# Shaping a nanobody against a Dabb family protein

The target is a Dabb family protein from Eubacteriales, and the sequence used here may be one domain of it.

Target sequence: MMITHVVFFKMKSEALGKTGNENAQELAEKFQKISEKIPGVISTETGHNYNREERFYDMCLNQKFESKEALEKYLVHPLHLKVREFVFQVIDHRIVVDYEFH

The binder is a nanobody (VHH) of 115 residues, numbered sequentially along the chain rather than by an antibody scheme.

Starting sequence: EVQLVESGGGLVQAGESLRLSCAASGSISRFDEIGWYRQPPGKQREGVAAIDRNGITIYAESVKGRFAISKANAKNTVYLQMNSLRPEDTAVYYCKVESRNGGYWGQGTQVTVSS

Folding the sequences together gives this model.
């Protein structure tokens, strides 16, 4: 069973000397780059919300993995952990949905 | 609902250590991430350290090598060991637990480091 991993991010308005929009762009680029290097990642799509009202989330990450095991290995991979350090500093919060598909 | 109570703050001299505790009113083993944040005087709240359900830790660059986060699931408590404290570590320290549906903040504990 393959896995879809969906994350919605609400960015801090400012962090690390950059705006939330600048940090969202950098975060998307970081996810794309590590996805190319980590085995078991089928695809990675990022999207920036064109609706900018406070009640909306800022960015979406949609990734597909070969299996639950592939997702678990990705989450603890050193490259992903470095991106997680960046996430820790730049986001306000996130929500996650993981589901199986064929 | 989970309530979080921080303790262990206080006034210390530069170079000394403090250990902060965050006691939760319920099980902490079910949260995806538990972290410590701080708000220095006149600045935005910033992340300090976090630990996930698998025990993997992350730290802000400014505290790496000096601070250590840990948890005791049986005690529903998260700790922040702060060594080699500096005046710039002065802040209100908050713990936060996160789940897929959001998170809960503690009330904060003041840490003041004098030179």
């Amino acid at each position: 069973m393959m896995i879809t991993h969906v994350v919605f991010f609400k960015m801090k308005s400012e962090a690390l000397g950059k705006t939330g929009n600048e940090n969202a762009q950098e975060l998307a680029e970081k996810f794309q780059k590590i996805s190319e290097k980590i085995p078991g990642v089928i695809s990675t799509e990022t999207g920036h919300n064109y609706n900018r009202e406070e009640r909306f989330y800022d960015m979406c990450l949609n990734q597909k993995f070969e299996s639950k095991e592939a997702l678990e290995k990705y989450l603890v991979h050193p490259l992903h952990l470095k991106v997680r350090e960046f996430v820790f500093q730049v986001i306000d919060h996130r929500i996650v949905v993981d589901y199986e598909f064929h | 609902e989970v309530q979080l109570v921080e303790s262990g703050g206080g006034l210390v001299q530069a170079g000394e250590s403090l250990r902060l505790s965050c006691a939760a009113s319920g099980s902490i083993s079910r949260f995806d991430e538990i972290g410590w944040y701080r708000q220095p005087p006149g600045k935005q709240r910033e992340g300090v350290a976090a630990i996930d359900r698998n025990g993997i830790t992350i730290y802000a660059e400014s505290v790496k090598g000096r601070f250590a986060i840990s948890k005791a699931n049986a005690k529903n408590t998260v700790y922040l060991q702060m060594n080699s404290l500096r005046p710039e570590d002065t802040a209100v320290y908050y713990c936060k637990v996160e789940s897929r549906n959001g998170g809960y903040w503690g009330q904060g504990t003041q840490v003041t480091v004098s030179s």

The site on the target combines a helical surface, running from Glu72 to Gln89, with a strand from Asp92 to Asp98 and a loop bearing Lys12 and Glu14. All structures and binding outcomes here are computed predictions, with no affinity measurements behind them.

Each candidate is made from the running best and compared with it. Target residues are labelled as such, and all others belong to the binder.

## CDR2 at the helical surface and CDR3 at the strand

The first candidate carries N54Y in CDR2. Asn54 has no assignable partners, because the starting design cannot be placed reliably on the target. The N54Y variant is predicted to bind more tightly than the start and becomes the running best. Tyr54 lies against target Glu72 and Val76, where its broad ring probably offers a foothold that the small, polar asparagine cannot.

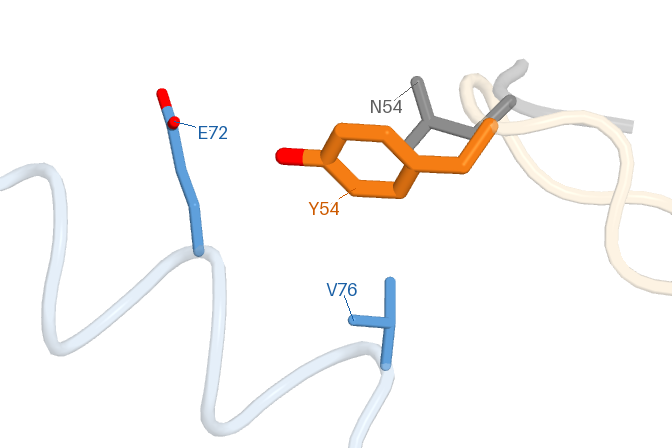
N54Y beside target Glu72 and Val76, with the old side chain in gray, the new one in orange and target residues in blue. These views use one predicted model apiece and draw its polar contacts as dashes; some don't hold up in repeat predictions, and the text doesn't count them.

E98M+G103Y alters CDR3, where Glu98 forms a salt bridge with target Arg94 and Gly103 has no lasting contact. With both substitutions made, predicted affinity climbs, and the pair is kept. Met98 and Tyr103 both rest against target His93. Asp32 replaces Glu33 as the partner of target Arg94, which also gains a backbone hydrogen bond from Ser99, while Lys64 loses its salt bridge to target Glu85. Burial of the histidine may explain the gain, though neither substitution can be credited alone.

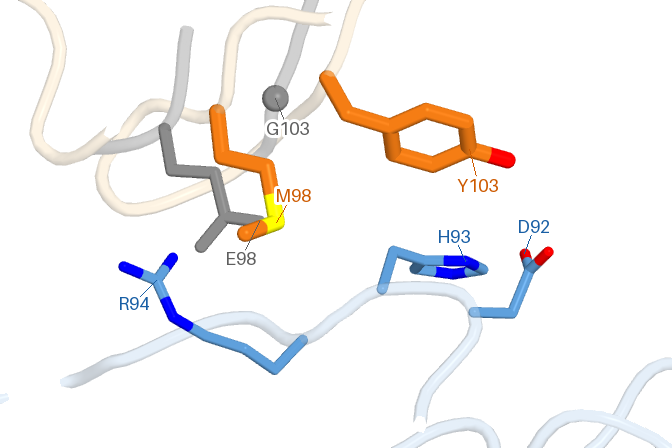
E98M+G103Y beside target Asp92, His93 and Arg94.

Y103L exchanges the tyrosine lying against target His93 for leucine. If the binder takes on this substitution, its engagement is expected to be severely impaired, so Tyr103 stays. The candidate no longer settles into a dependable position. Hydrophobicity alone seems insufficient here, and a flat aromatic ring may fit the histidine better than a branched chain does.

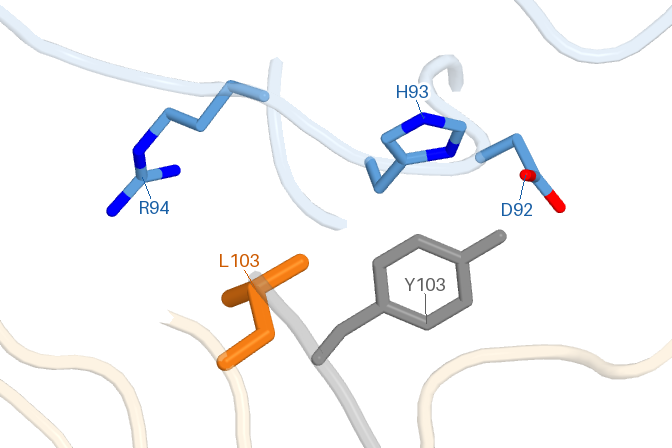
Y103L beside target Asp92, His93 and Arg94.

Y54K replaces a CDR2 tyrosine that now hydrogen-bonds to target Glu72 and leans on target Val76. Taken on its own, it appears to disfavor binding in the model and is dropped. Lys54 only grazes the glutamate and leaves the valine. The prospect of pairing opposite charges apparently does not repay the loss of the ring's packing.

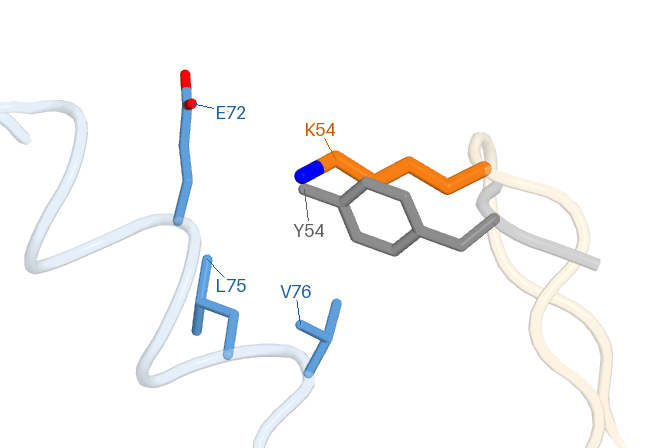
Y54K beside target Glu72, Leu75 and Val76.

D52L, also in CDR2, replaces an aspartate that both lies against target Arg84 and forms a salt bridge with it. This variant is predicted to bind more tightly than the running best and succeeds it. Leu52 still presses on the arginine, although Ile58 no longer does, and Lys64 regains its salt bridge to target Glu85. Arginine has a long hydrocarbon stem, which leucine may cover without the cost of stripping water from a carboxylate.

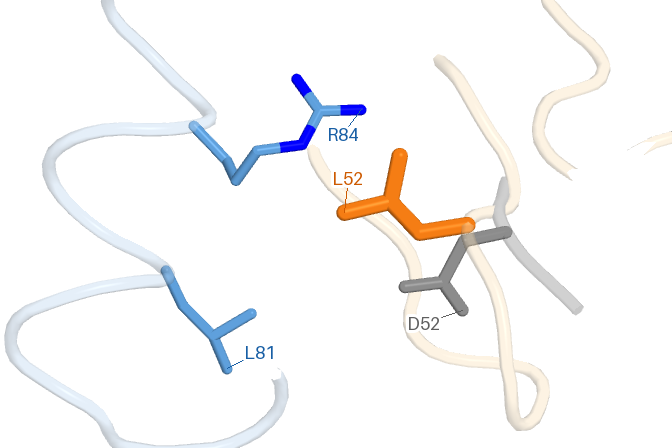
D52L beside target Leu81 and Arg84.

## Across the helical surface and the strand

Y54M+M98W changes the residues resting on target Val76 and target His93, respectively. Where both are replaced, computed affinity falls steeply, and the pair is discarded. Met54 scarcely reaches the valine, while Trp98 turns to target Val96 and hydrogen-bonds to the backbone of target Arg94. Despite new contacts elsewhere, Gly47, Lys96 and Ser99 lose their hydrogen bonds to the target. The bulky indole may displace the binder, but its effect cannot be separated from the loss of Tyr54.

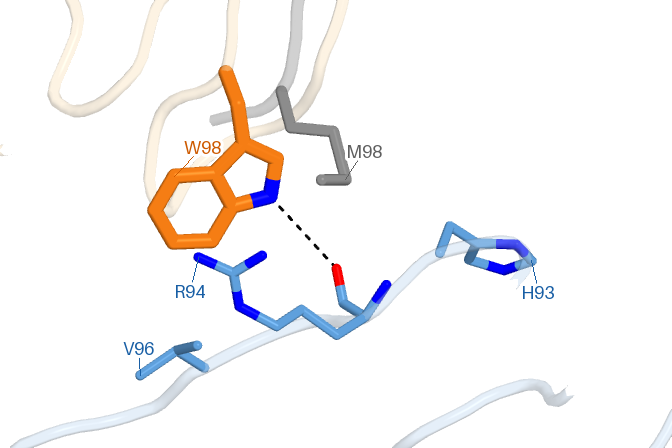
M98W beside target His93, Arg94 and Val96.

I58Y+R100M also spans both loops. Ile58 sits against target Glu85 and Phe88. Arg100 lies on target Val96, pairs with it backbone to backbone, and forms a salt bridge with target Asp98. If the binder takes on both substitutions, its engagement is expected to be greatly impaired, and neither is kept. No reliable complex emerges. Crowding at position 58 and loss of charge at position 100 are both plausible causes.

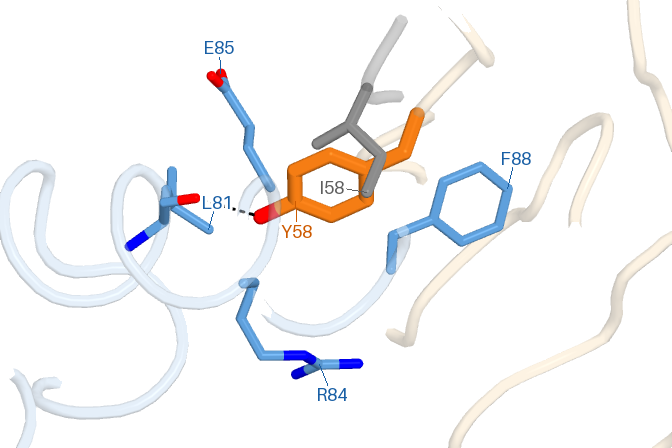
I58Y beside target Leu81, Arg84, Glu85 and Phe88.

G55D+N101I alters Gly55 in CDR2, which has no stable partner, and Asn101 in CDR3, which brushes target Ile95. Taken together, the substitutions are predicted to favor binding and are carried forward. Asp55 still has no partner, and Ile101 makes only the same glancing contact. A nonpolar neighbor should suit the target's isoleucine, but the contacts do not explain the gain.

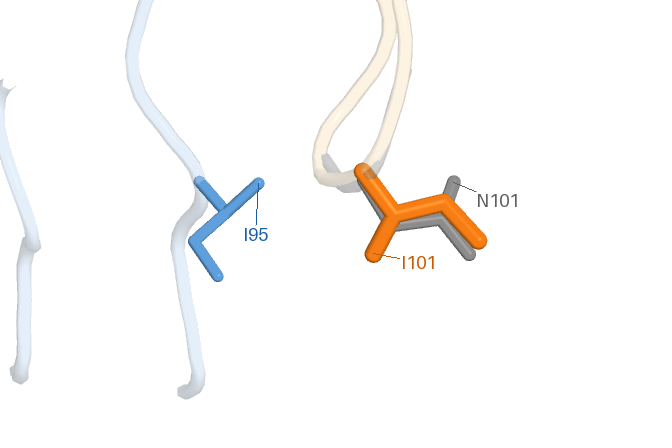
N101I beside target Ile95.

## CDR3, CDR1 and the target strand

In S99G+G102D, the outgoing Ser99 makes a backbone hydrogen bond to target Arg94, while Gly102 has no persistent contact. The variant is modelled to bind more tightly than the running best and takes its place. Gly99 retains the bond, and Asp102 finds no steady partner. Nearby, Ile101 now settles onto target Ile95, and Tyr103 adds a hydrogen bond to target His93. Lys64 also escapes the like charge of target Lys82. The pair may let CDR3 seat more closely along the strand.

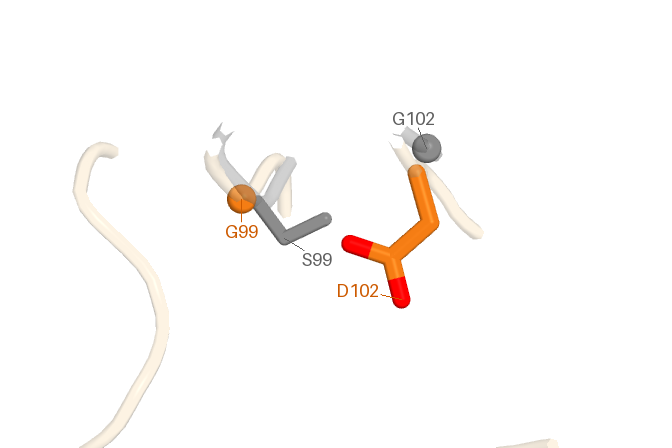
S99G+G102D, with no target residue near enough to be drawn.

G99L+R100K replaces the glycine bonded to target Arg94 and the arginine holding target Val96 and Asp98. Where this pair is introduced, predicted affinity drops sharply, so the running best stands. Neither new residue keeps a stable contact, and Asp32, Lys96 and Met98 also lose contacts along the strand. Since lysine preserves the charge, the likelier trouble is shape: leucine may distort the loop, or lysine may fail to mimic arginine's reach.

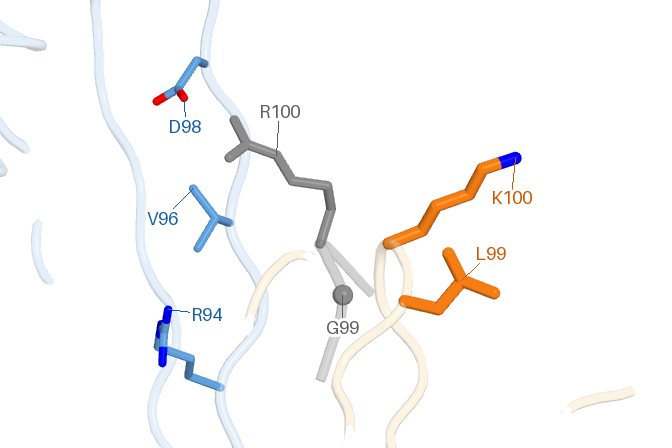
G99L+R100K beside target Arg94, Val96 and Asp98.

F31Y adds a hydroxyl to a CDR1 phenylalanine that has no lasting contact with the target. On its own, it appears binding-neutral in the prediction and is not adopted. Tyr31 is equally unengaged, which probably explains the indifference, although Lys64 drifts back toward target Lys82.

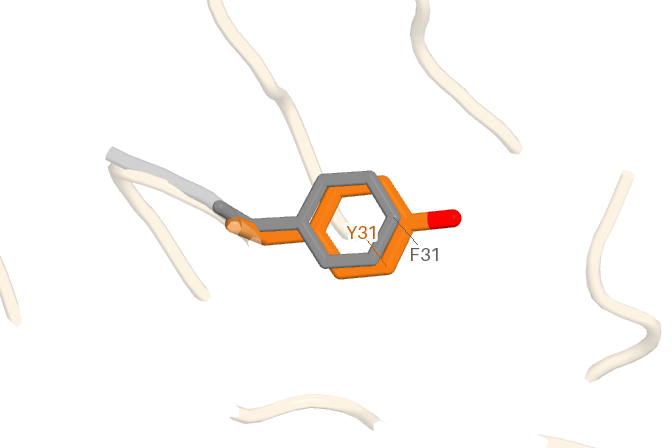
F31Y, with no target residue near enough to be drawn.

R100V changes only the arginine that contacts target Val96 and Asp98. The variant is predicted to bind less tightly than the running best, and Arg100 remains. Val100 preserves the backbone pairing but gives up both the packing and the salt bridge, and Asp32 parts from target Arg94. The arginine side chain thus seems to add something that the main chain cannot supply.

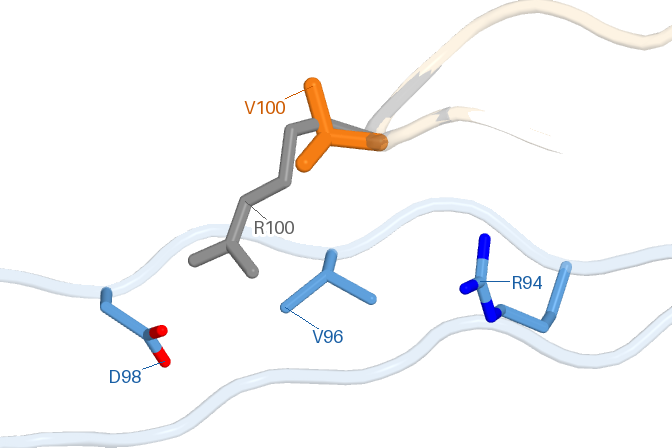
R100V beside target Arg94, Val96 and Asp98.

## Around target Arg84 and along the strand

L52V+I58Y changes the CDR2 leucine on target Arg84 and the isoleucine on target Glu85 and Phe88. With both substitutions made, modelled affinity falls a long way, and the pair is set aside. Val52 still meets the arginine, but Tyr58 leaves the phenylalanine to lie against target Leu81, Arg84 and Glu85. Framework Arg45 and Gly47 lose their backbone hydrogen bonds to target Lys12 and Gln89. The larger ring may tilt the binder, although I58Y is never tested alone.

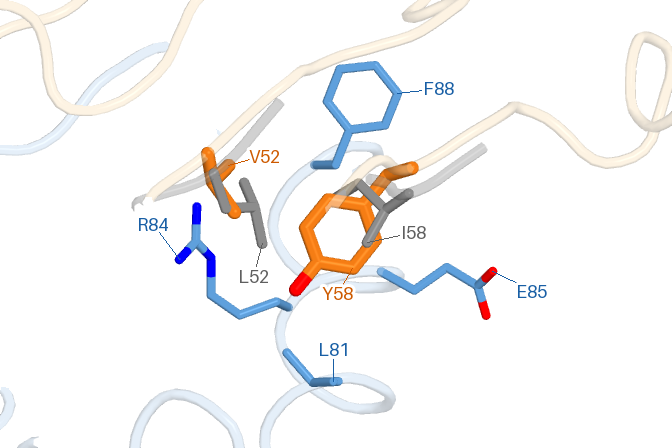
L52V+I58Y beside target Leu81, Arg84, Glu85 and Phe88.

L52P replaces only the leucine covering target Arg84. If the binder takes on this proline, its engagement is expected to be impaired, so Leu52 is retained. Pro52 hardly reaches the arginine, and a new contact between Arg53 and target Leu75 does not compensate. Proline is probably too compact, and it may also constrain the loop.

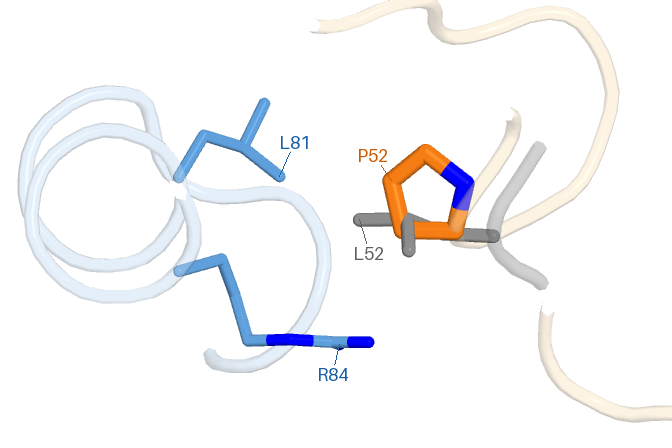
L52P beside target Leu81 and Arg84.

K96I+Y103H affects both ends of CDR3. Lys96 hydrogen-bonds to the backbone of target Asp92, while Tyr103 both rests on and hydrogen-bonds to target His93. Together, the substitutions are predicted to disfavor binding strongly and are rejected. Neither new residue holds a contact, Arg100 lifts off the side chain of target Val96, and Gly47 loses its bond to target Gln89. Isoleucine lacks lysine's amine and histidine is shorter than tyrosine, so either could loosen the loop.

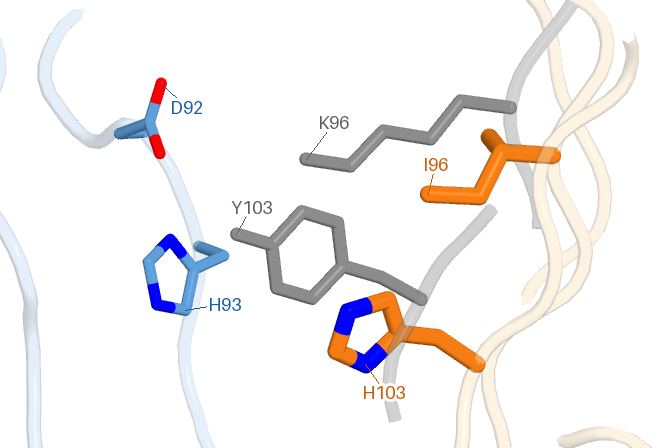
K96I+Y103H beside target Asp92 and His93.

L52F+G99A enlarges the leucine on target Arg84 and the glycine bonded to target Arg94. This variant is computed to bind far less tightly than the running best and is not kept. Phe52 and Ala99 preserve those interactions, but Arg100 no longer lies against target Val96. Added bulk at either position may strain the fit, though the contacts hardly account for so large a decline.

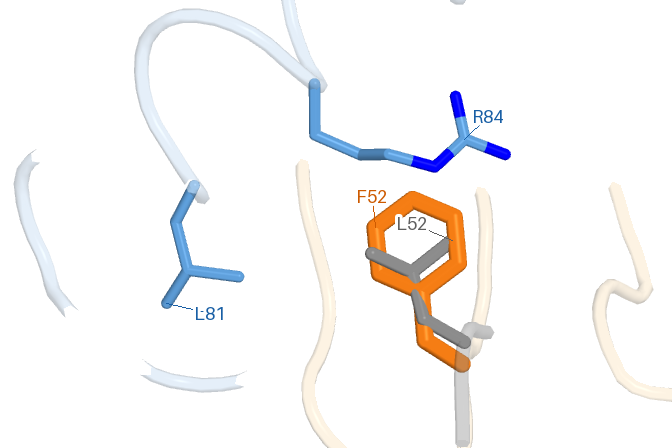
L52F beside target Leu81 and Arg84.

Y54R+R100I replaces the tyrosine on target Val76 and the arginine at target Val96 and Asp98. Where both changes are made, predicted affinity drops steeply, and the running best is unchanged. Arg54 forms a salt bridge with target Glu72 but abandons target Val76. Ile100 keeps the backbone pairing and packing with target Val96 but cannot pair with the aspartate. The new salt bridge apparently does not offset these combined losses.

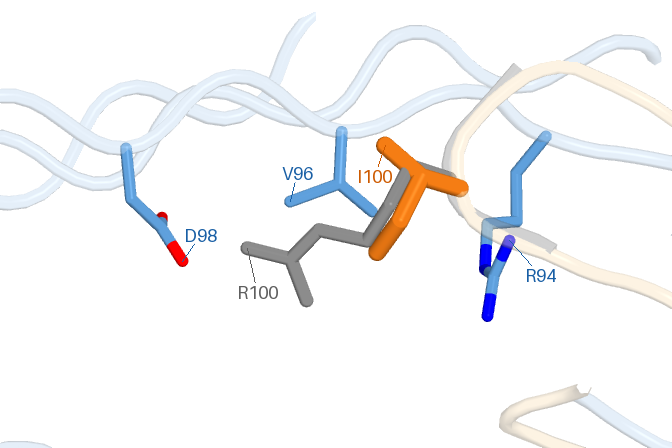
R100I beside target Arg94, Val96 and Asp98.

## The assembled interface

The best design overall carries D52L+N54Y+G55D+E98M+S99G+N101I+G102D+G103Y. It is predicted to bind far better than the start, with a confidently modelled interface.

Final sequence: EVQLVESGGGLVQAGESLRLSCAASGSISRFDEIGWYRQPPGKQREGVAAILRYDITIYAESVKGRFAISKANAKNTVYLQMNSLRPEDTAVYYCKVMGRIDYYWGQGTQVTVSS

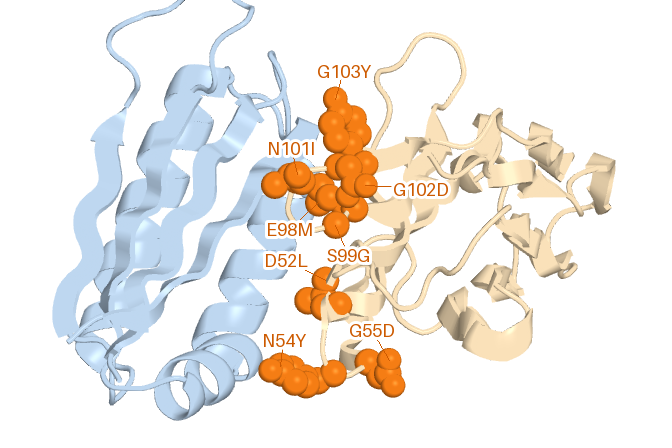
The whole final complex, with the target in pale blue, the binder in pale orange and the side chains that differ from the start as orange spheres.

On the helical surface, the predictions favor nonpolar and aromatic side chains of well-matched size: leucine at position 52 against target Arg84, and tyrosine at 54 against target Val76. Ile56 extends this patch to target Leu81, while Tyr37, Ala50 and Ile58 gather around target Phe88. Glu33 and Lys64 add salt bridges to target Arg84 and Glu85.

Along the strand, they favor a CDR3 that lies close enough for backbone hydrogen bonds, with glycine at 99 and an arginine at 100 that reaches target Asp98. Met98 and Tyr103 cover target His93, Ile101 meets target Ile95, and Lys96 holds the backbone of target Asp92. From CDR1, Asp32 pairs with target Arg94.

The predictions disfavor the tested replacements for either tyrosine, as well as proline at 52 and valine at 100. Extra bulk at 52, 58, 98 or 99 also warrants caution, although that evidence comes only from paired substitutions. A nearby target charge is not in itself a reason to install its opposite: at positions 52 and 54, the predictions prefer a side chain that packs well.